Designing a minibinder against an archaeal Roadblock/LAMTOR2 protein

The starting design is a 68-residue minibinder that lays a helix and a strand against its target, a Roadblock/LAMTOR2 domain-containing protein from Archaea. Nothing here is measured: all structures and outcomes come from a structure prediction model.

Target sequence: MRGEIVSEIASVEGVLWSAITSNEGFVEEVRGAPAKFLESTASLLPTMIESVGPILSNVNLGEQNMVTIIGENGSIAISRINLQYSLVTQMDEGANLGLIRRFMSESVDRLRPIMN

Starting binder: MEIIEFDEDVEEFVEALAEAFEELAEELGEVDADTFSEDELEIIVEADNGTVIAEPESDGFKVTFIRN

The binder's first strand pairs with target Asn65 to Ile70 through backbone hydrogen bonds, extending the target's sheet. The binder's helix covers a hydrophobic surface that includes target Leu44, Val52, Ile55 and Val59. At either end of the paired strand, binder loops meet the target, near its Leu61 and its Asn73.

Each candidate is made from the current lead and compared with it. Replaced residues are always the binder's, and the partners they touch are the target's. Replacements come in groups, so explanations are inferences.

The first candidate changes threonine 35 to alanine and asparagine 49 to aspartate. Both are loop residues: Thr35 bonds through its backbone to target Glu72 and Asn73, and Asn49 to Leu61. The candidate performs on a par with the start in silico and is set aside. Both positions keep backbone bonds, to Asn73 and Leu61, which suggests that their side chains matter little.

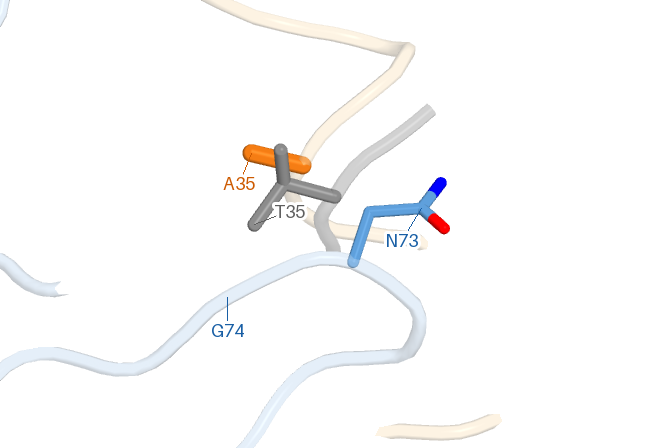
Threonine 35 to alanine near Asn73 and Gly74, with the old side chain gray, the new one orange and target residues blue. In every panel, a dashed line is a polar contact in that particular model; a bond that most other predictions lack is treated as absent in the text.

Next come glutamate 27 to aspartate, glutamate 40 to tyrosine, aspartate 48 to glycine and asparagine 49 to alanine. Glu27 touches target Leu44, Glu40 lies near the like-charged Glu72, and the 48–49 loop bonds to Leu61, Glu63 and Asn65. Predicted binding is about the same, so the start stays. Tyr40 removes the charge repulsion and Gly48 loses the Asn65 bond, but the loop's backbone pairing survives and probably does most of its work.

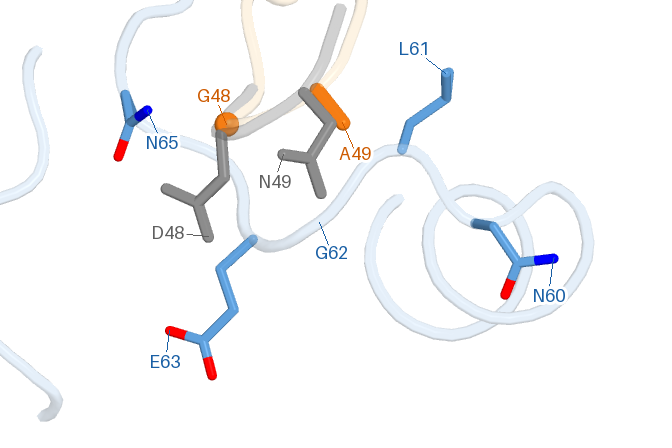
Aspartate 48 to glycine and asparagine 49 to alanine, beside target Leu61, Glu63 and Asn65.

Along the paired strand, a candidate takes leucine 41 to isoleucine, glutamate 42 to lysine, glutamate 46 to arginine and alanine 47 to isoleucine. The old residues rest against target Ile69, Ile70, Arg101 (a salt bridge) and Leu56 with Leu61, respectively. It underperforms in silico. Arg46 now puts a positive charge beside Arg101, and bulky Ile47 may displace the next loop, where binder Asp48 loses its bond to Leu61.

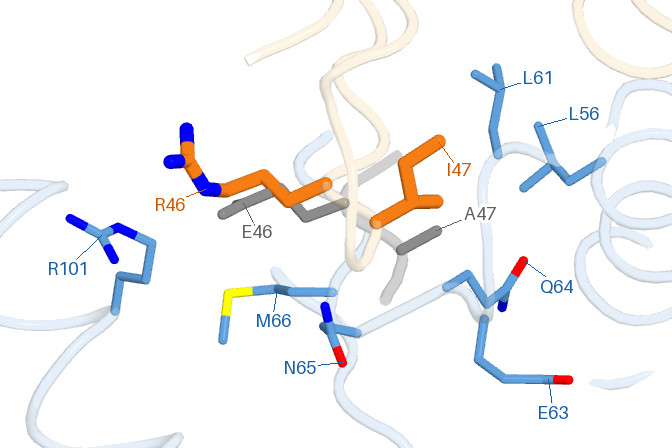
Glutamate 46 to arginine and alanine 47 to isoleucine, with target Leu56, Leu61 and Arg101.

Consider valine 45 to leucine with phenylalanine 65 to isoleucine. Val45, on the paired strand, touches target Val52, Leu56 and Val67; Phe65, on the third strand, touches Ile55 and Val59. This pair is predicted to bind better and becomes the current lead. Leu45 reaches Leu56, Gln64 and Val67, Ile65 meets Val59 and Leu61, and the binder's helix gains contacts with target Leu45 and Ile55. Redistributing hydrophobic bulk seems to improve the fit.

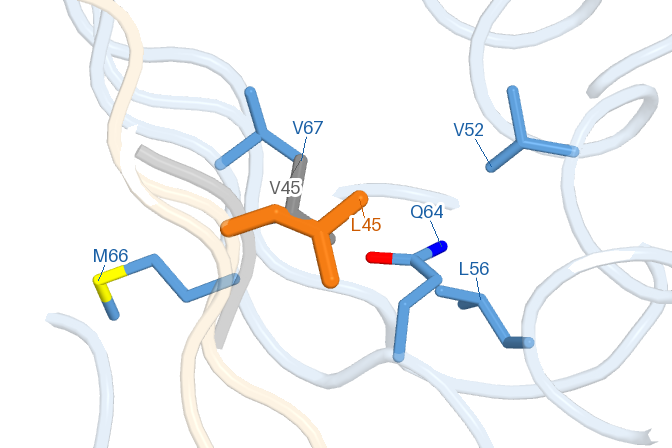
Valine 45 to leucine among target Val52, Leu56, Gln64 and Val67.

The following candidate combines glutamate 27 to threonine, isoleucine 44 to aspartate, glutamate 46 to leucine and isoleucine 65 to phenylalanine. In the lead, Glu27 touches target Met48, Ile44 pairs with Thr68, Glu46 bridges to Arg101, and Ile65 contacts Val59 and Leu61. The prediction is for worse binding. Asp44 takes over the salt bridge, so the cost may lie elsewhere, perhaps in the restored Phe65, which misses Leu61.

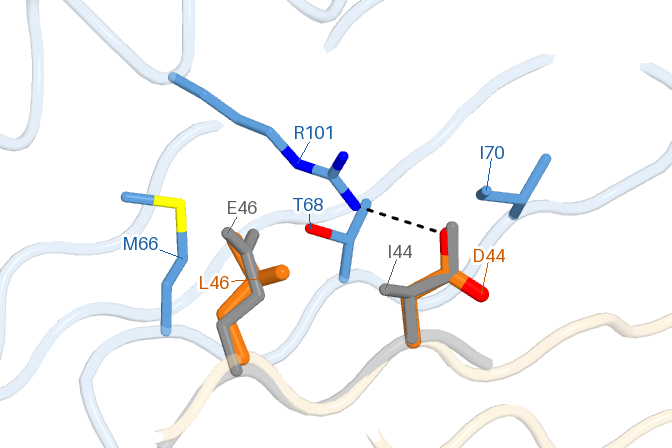
Glutamate 46 to leucine and isoleucine 44 to aspartate, near target Thr68 and Arg101.

Two alanines change next: alanine 20 to arginine in the helix, where it grazes target Val52, and alanine 47 to valine, where it sits against Leu61. In silico, the candidate underperforms. Arg20 makes only glancing contacts. Val47 touches Leu56, Glu63 and Gln64 as well, but binder contacts with Ile69 and Val59 disappear, as though extra bulk were propping the surfaces apart.

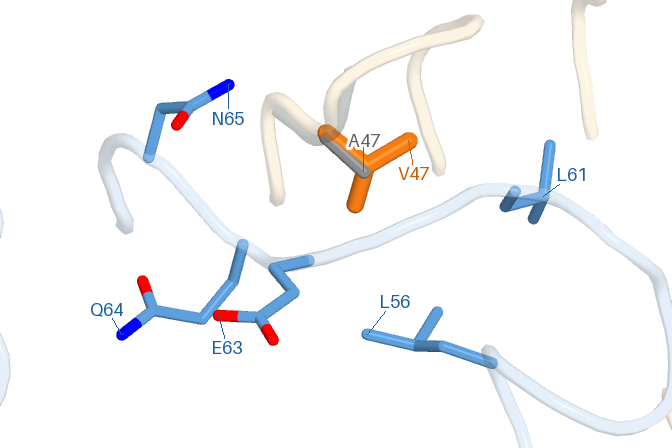
Alanine 47 to valine beside target Leu56, Leu61, Glu63 and Gln64.

Another candidate brings leucine 24 to valine, isoleucine 44 to aspartate, aspartate 48 to proline and asparagine 49 to aspartate. Leu24 spans target Leu45, Met48 and Ile69, Ile44 pairs with Thr68, and the loop residues bond to Leu61 and its neighbours. It is predicted to bind worse. Asp44 bridges to Arg101, but shorter Val24 keeps only Met48. Pro48, lacking an amide hydrogen, loses the backbone bonds that glycine preserved. Either loss could matter.

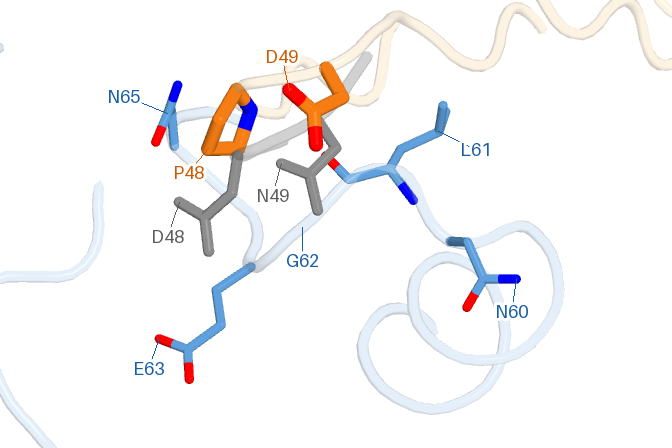
Aspartate 48 to proline and asparagine 49 to aspartate, with target Leu61, Gly62, Glu63 and Asn65.

Now take glutamate 30 to isoleucine and leucine 45 to isoleucine. Glu30, in a loop, has no steady partner, while Leu45 touches target Leu56, Gln64 and Val67. The result is a computed tie, and the lead stands. The pose shifts: Ile30 lies against Gly71 and Gly74 to Ile76, with backbone bonds to Glu72 and Asn73, and Ile45 adds Val52 and Ile55. Contacts lost along the binder's helix may offset these gains.

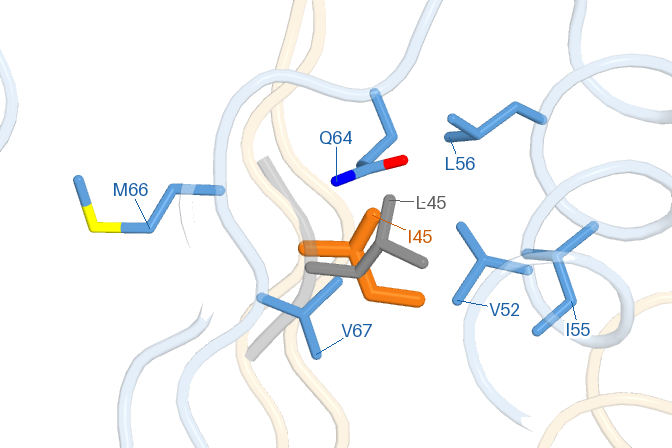
Leucine 45 to isoleucine among target Val52, Ile55, Leu56 and Val67.

In the helix, glutamate 23 to tyrosine and glutamate 27 to proline replace residues that respectively brush and rest on target Met48. The candidate underperforms the lead in silico. Tyr23 finds no steady partner and Pro27 only grazes Lys36. Proline probably distorts the helix, and farther along it binder Phe13 loses Asn58 and Val59.

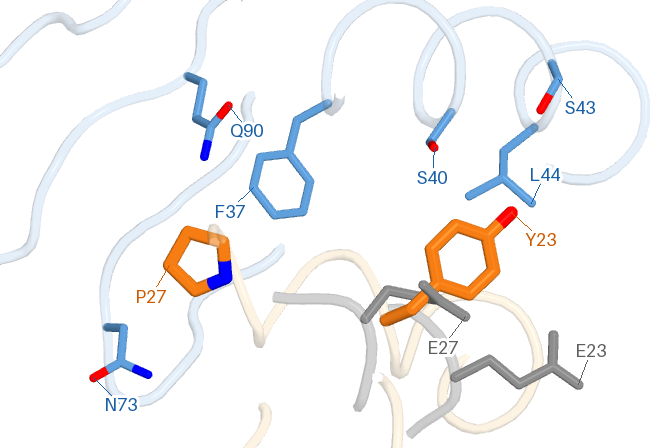
Glutamate 27 to proline and glutamate 23 to tyrosine near target Phe37, Ser40 and Leu44, with the old binder laid onto the new pose.

The next set is alanine 16 to isoleucine, glutamate 23 to valine, glutamate 42 to tyrosine and glutamate 46 to leucine. These positions meet target Ile55, Met48 (faintly), Ile70 and Arg101, respectively. Predicted binding hardly changes, and the lead is kept. The new side chains find no new partners. Leu46 gives up the salt bridge but keeps its backbone bonds to Asn65 and Met66, so the bridge appears dispensable here.

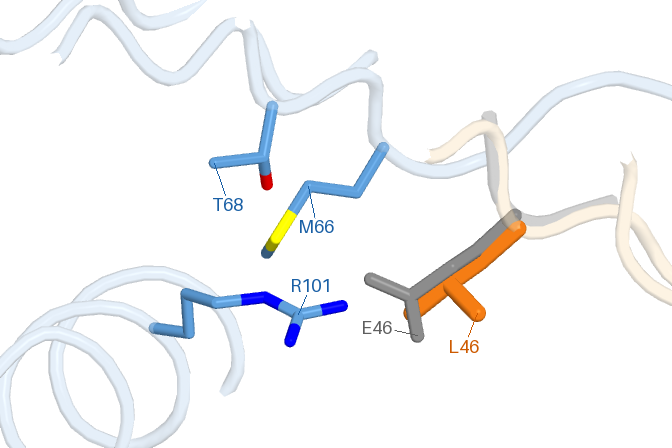
Glutamate 46 to leucine near target Met66, Thr68 and Arg101.

A further candidate carries phenylalanine 13 to aspartate, valine 31 to glutamate, leucine 45 to isoleucine and arginine 67 to glutamate. Phe13 covers target Ile55, Asn58 and Val59, Val31 touches Phe37 and Ser40, Leu45 lies by Leu56 and Val67, and Arg67 bonds to the Val59 backbone. This one is predicted to bind worse. Asp13 keeps only Ile55, Glu31 loses its partners, and Glu67 cannot donate a hydrogen bond to a backbone carbonyl. Ile45 packs as it did in the tie, making the acidic residues likelier causes.

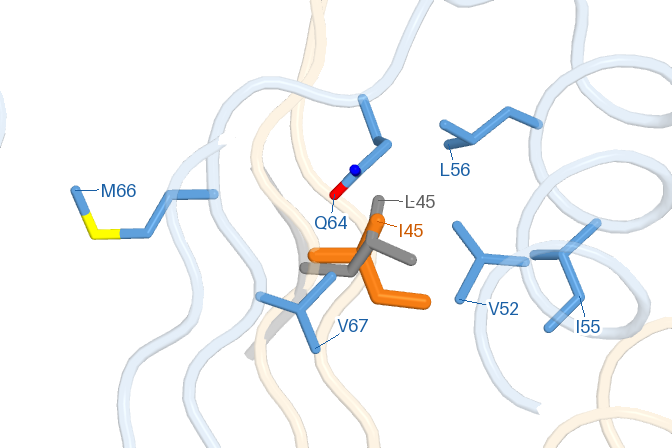
Leucine 45 to isoleucine with target Val52, Ile55, Leu56 and Val67.

Next are glutamate 23 to aspartate and glutamate 27 to aspartate, both near target Met48; glutamate 46 to proline, where the backbone pairs with Asn65 and Met66; and valine 52 to threonine, which skims Leu56 and Leu61. The candidate underperforms badly in silico, and the model cannot place it reliably on the target. With no contacts to read, chemistry suggests that Pro46 disrupts the strand pairing, since it cannot donate a backbone hydrogen bond.

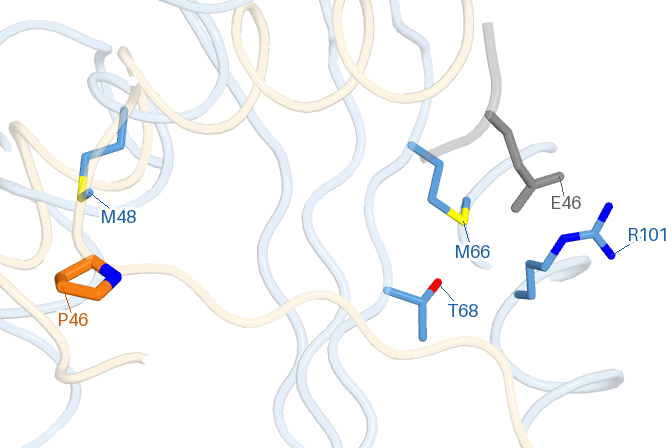
Glutamate 46 to proline near target Met66, Thr68 and Arg101, with the variant laid onto the earlier design's pose.

The following candidate joins phenylalanine 13 to glutamine, alanine 20 to arginine, glutamate 30 to isoleucine and isoleucine 44 to aspartate. Phe13 covers target Ile55, Asn58 and Val59, Ala20 grazes Val52, Glu30 has no steady partner, and Ile44 pairs with Thr68. It outperforms the lead in silico and replaces it.

The pose shifts, and Ile30 again settles against Gly71 to Ile76. Gln13 hydrogen-bonds to Asn58 while still touching Ile55, Asp44 bridges to Arg101, and Arg20 lies loosely near Thr47. Arg20, Ile30 and Asp44 have each appeared before without a gain, so the benefit may depend on the combination.

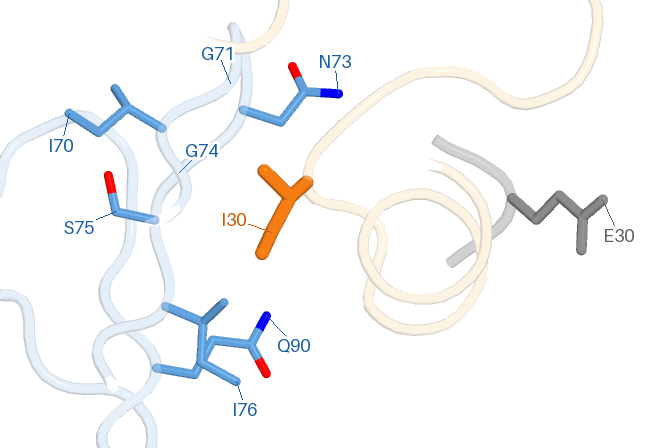
Glutamate 30 to isoleucine by target Gly71, Asn73, Gly74 and Ile76, with the old binder laid onto the new pose.

From this lead come valine 10 to methionine, alanine 47 to glutamate, aspartate 48 to asparagine and isoleucine 65 to valine. Val10 and Ile65 both touch target Val59, Ala47 sits against Leu56 and Leu61, and Asp48 bonds to Leu61, Glu63 and Asn65. Predicted binding is far worse. Met10 and Val65 both leave Val59, and Asn48 loses the loop's bonds. Glu47 forces a charge into a snug hydrophobic site, plausibly dislodging its neighbour.

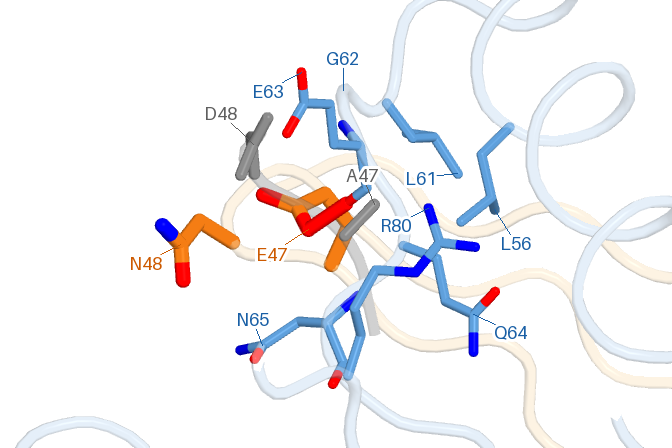
Alanine 47 to glutamate and aspartate 48 to asparagine, beside target Leu56, Leu61, Glu63 and Asn65.

Then come phenylalanine 21 to tryptophan, leucine 28 to phenylalanine, glutamate 42 to isoleucine and isoleucine 65 to histidine. Phe21 contacts target Met48, Val67 and Ile69, Leu28 bonds through its backbone to Gln90, Glu42 pairs with Ile70, and Ile65 touches Val59. The candidate underperforms by a wide margin in silico. Yet these contacts persist, and Phe28 adds others, including target Trp17, Leu38 and Ile76. The contacts leave the drop unexplained, though crowding or polar His65 might contribute.

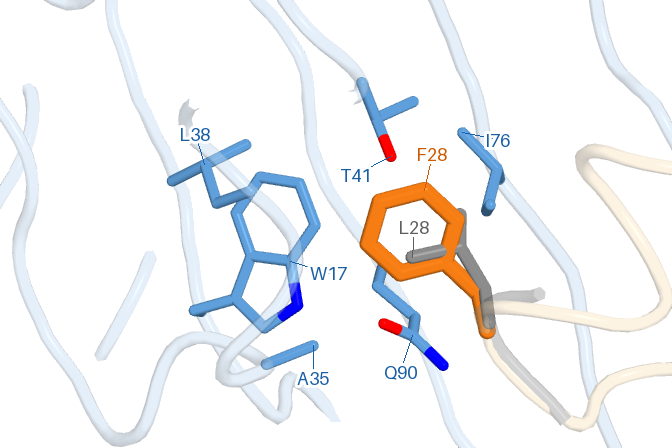
Leucine 28 to phenylalanine among target Trp17, Leu38, Thr41, Ile76 and Gln90.

Consider valine 31 to isoleucine with leucine 45 to isoleucine. Val31 brushes the target loop at Gly71 to Asn73, and Leu45 now touches Val52 and Val67. The pair is predicted to bind better and becomes the current lead. Ile31 stays peripheral, while Ile45 trades Val52 for Leu56. Elsewhere, binder Arg20 bonds to Thr47 and binder Leu17 gains Met48. Isoleucine's preference for strands may help in this shifted pose, although position 45 brought no gain with it earlier.

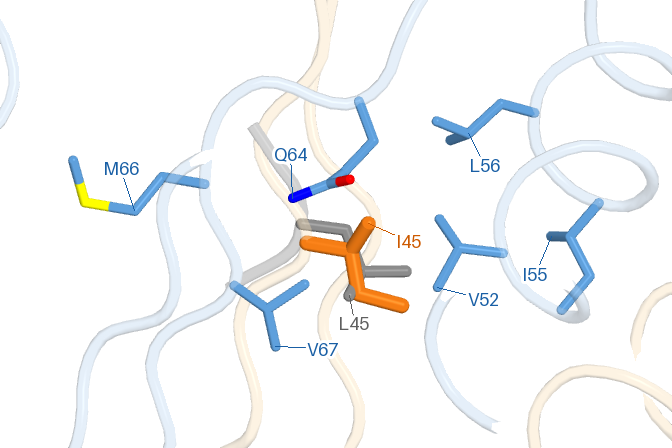
Leucine 45 to isoleucine near target Val52, Leu56 and Val67.

Another candidate has phenylalanine 6 to tyrosine, isoleucine 30 to tryptophan, glutamate 46 to valine and alanine 47 to leucine. Phe6 grazes target Val59, Ile30 holds Gly71 to Ile76, Glu46 bridges to Arg101, and Ala47 touches Leu56 and Leu61. It is predicted to bind much worse. Trp30 moves toward Thr41 and Met48, abandoning the backbone bonds to Glu72 and Asn73, probably because it is too large for that site. The Glu46 salt bridge goes too, and Leu47 again puts bulk beside Leu61.

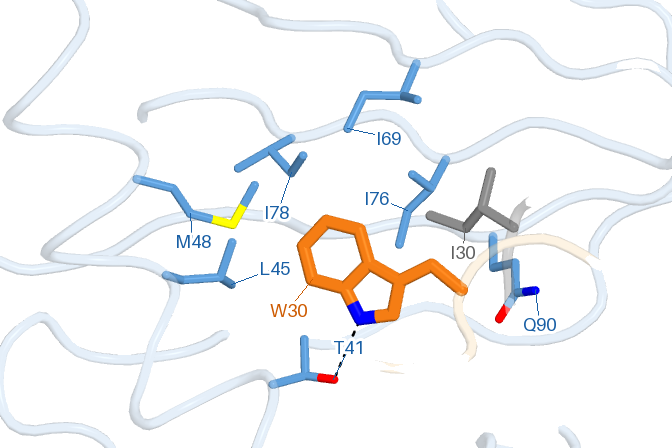
Isoleucine 30 to tryptophan among target Thr41, Met48, Ile69 and Ile76, with the old binder laid onto the new pose.

Valine 10 to leucine and isoleucine 43 to valine alter residues that touch target Val59 and Ile69, respectively. In silico, this candidate underperforms. Shorter Val43 no longer reaches Ile69, while Leu10 spreads onto Ile55 and Asn58, and binder Gln13 loses its bond to Asn58. Even small size changes seem to upset the fit.

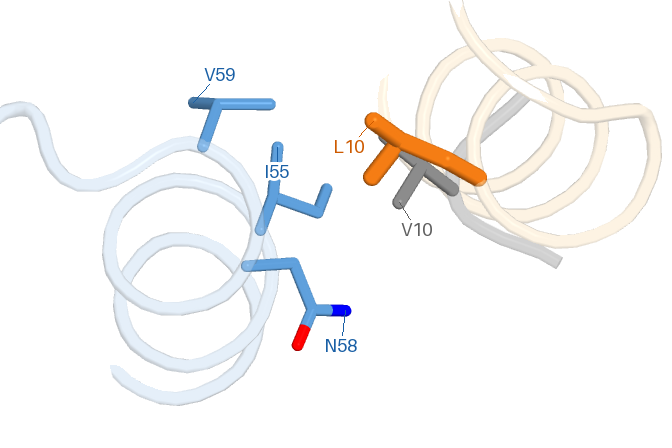
Valine 10 to leucine beside target Ile55, Asn58 and Val59.

The best design overall is therefore the lead carrying Gln13, Arg20, Ile30, Ile31, Asp44, Ile45 and Ile65. It far outperforms the start in silico, and its interface is modelled with confidence.

Final binder: MEIIEFDEDVEEQVEALAERFEELAEELGIIDADTFSEDELEIDIEADNGTVIAEPESDGFKVTIIRN

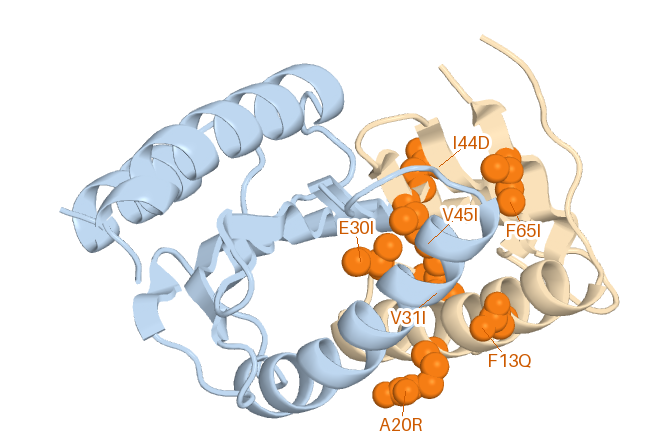
The final complex, with the target pale blue, the binder pale orange and side chains that differ from the start as orange spheres.

The predictions favor a binder with an unbroken run of backbone pairing, from its positions 42 to 49, against target Ile70 back to Leu61. On that strand they favor isoleucine at 43 and 45, facing Ile69, Leu56 and Val67, and alanine at 47; every candidate with a larger residue there fares worse, though never with that change alone. Acidic residues at 44 and 46 suit target Arg101, but the salt bridge appears secondary to the pairing.

On the binder's helix, the predictions favor hydrophobic Val10, Val14, Leu17, Phe21 and Leu24 covering the target surface from Thr41 to Val59, with Gln13 and Arg20 hydrogen-bonding to target Asn58 and Thr47. Medium-sized aliphatic side chains suit the two ends, binder Ile30 by target Ile76 and binder Ile65 by target Val59. The features to avoid, judging from grouped replacements, are proline in the helix or the paired segment, positive charge at 46, charge or bulk at 47, tryptophan at 30, and shorter side chains at 24, 43 and 65.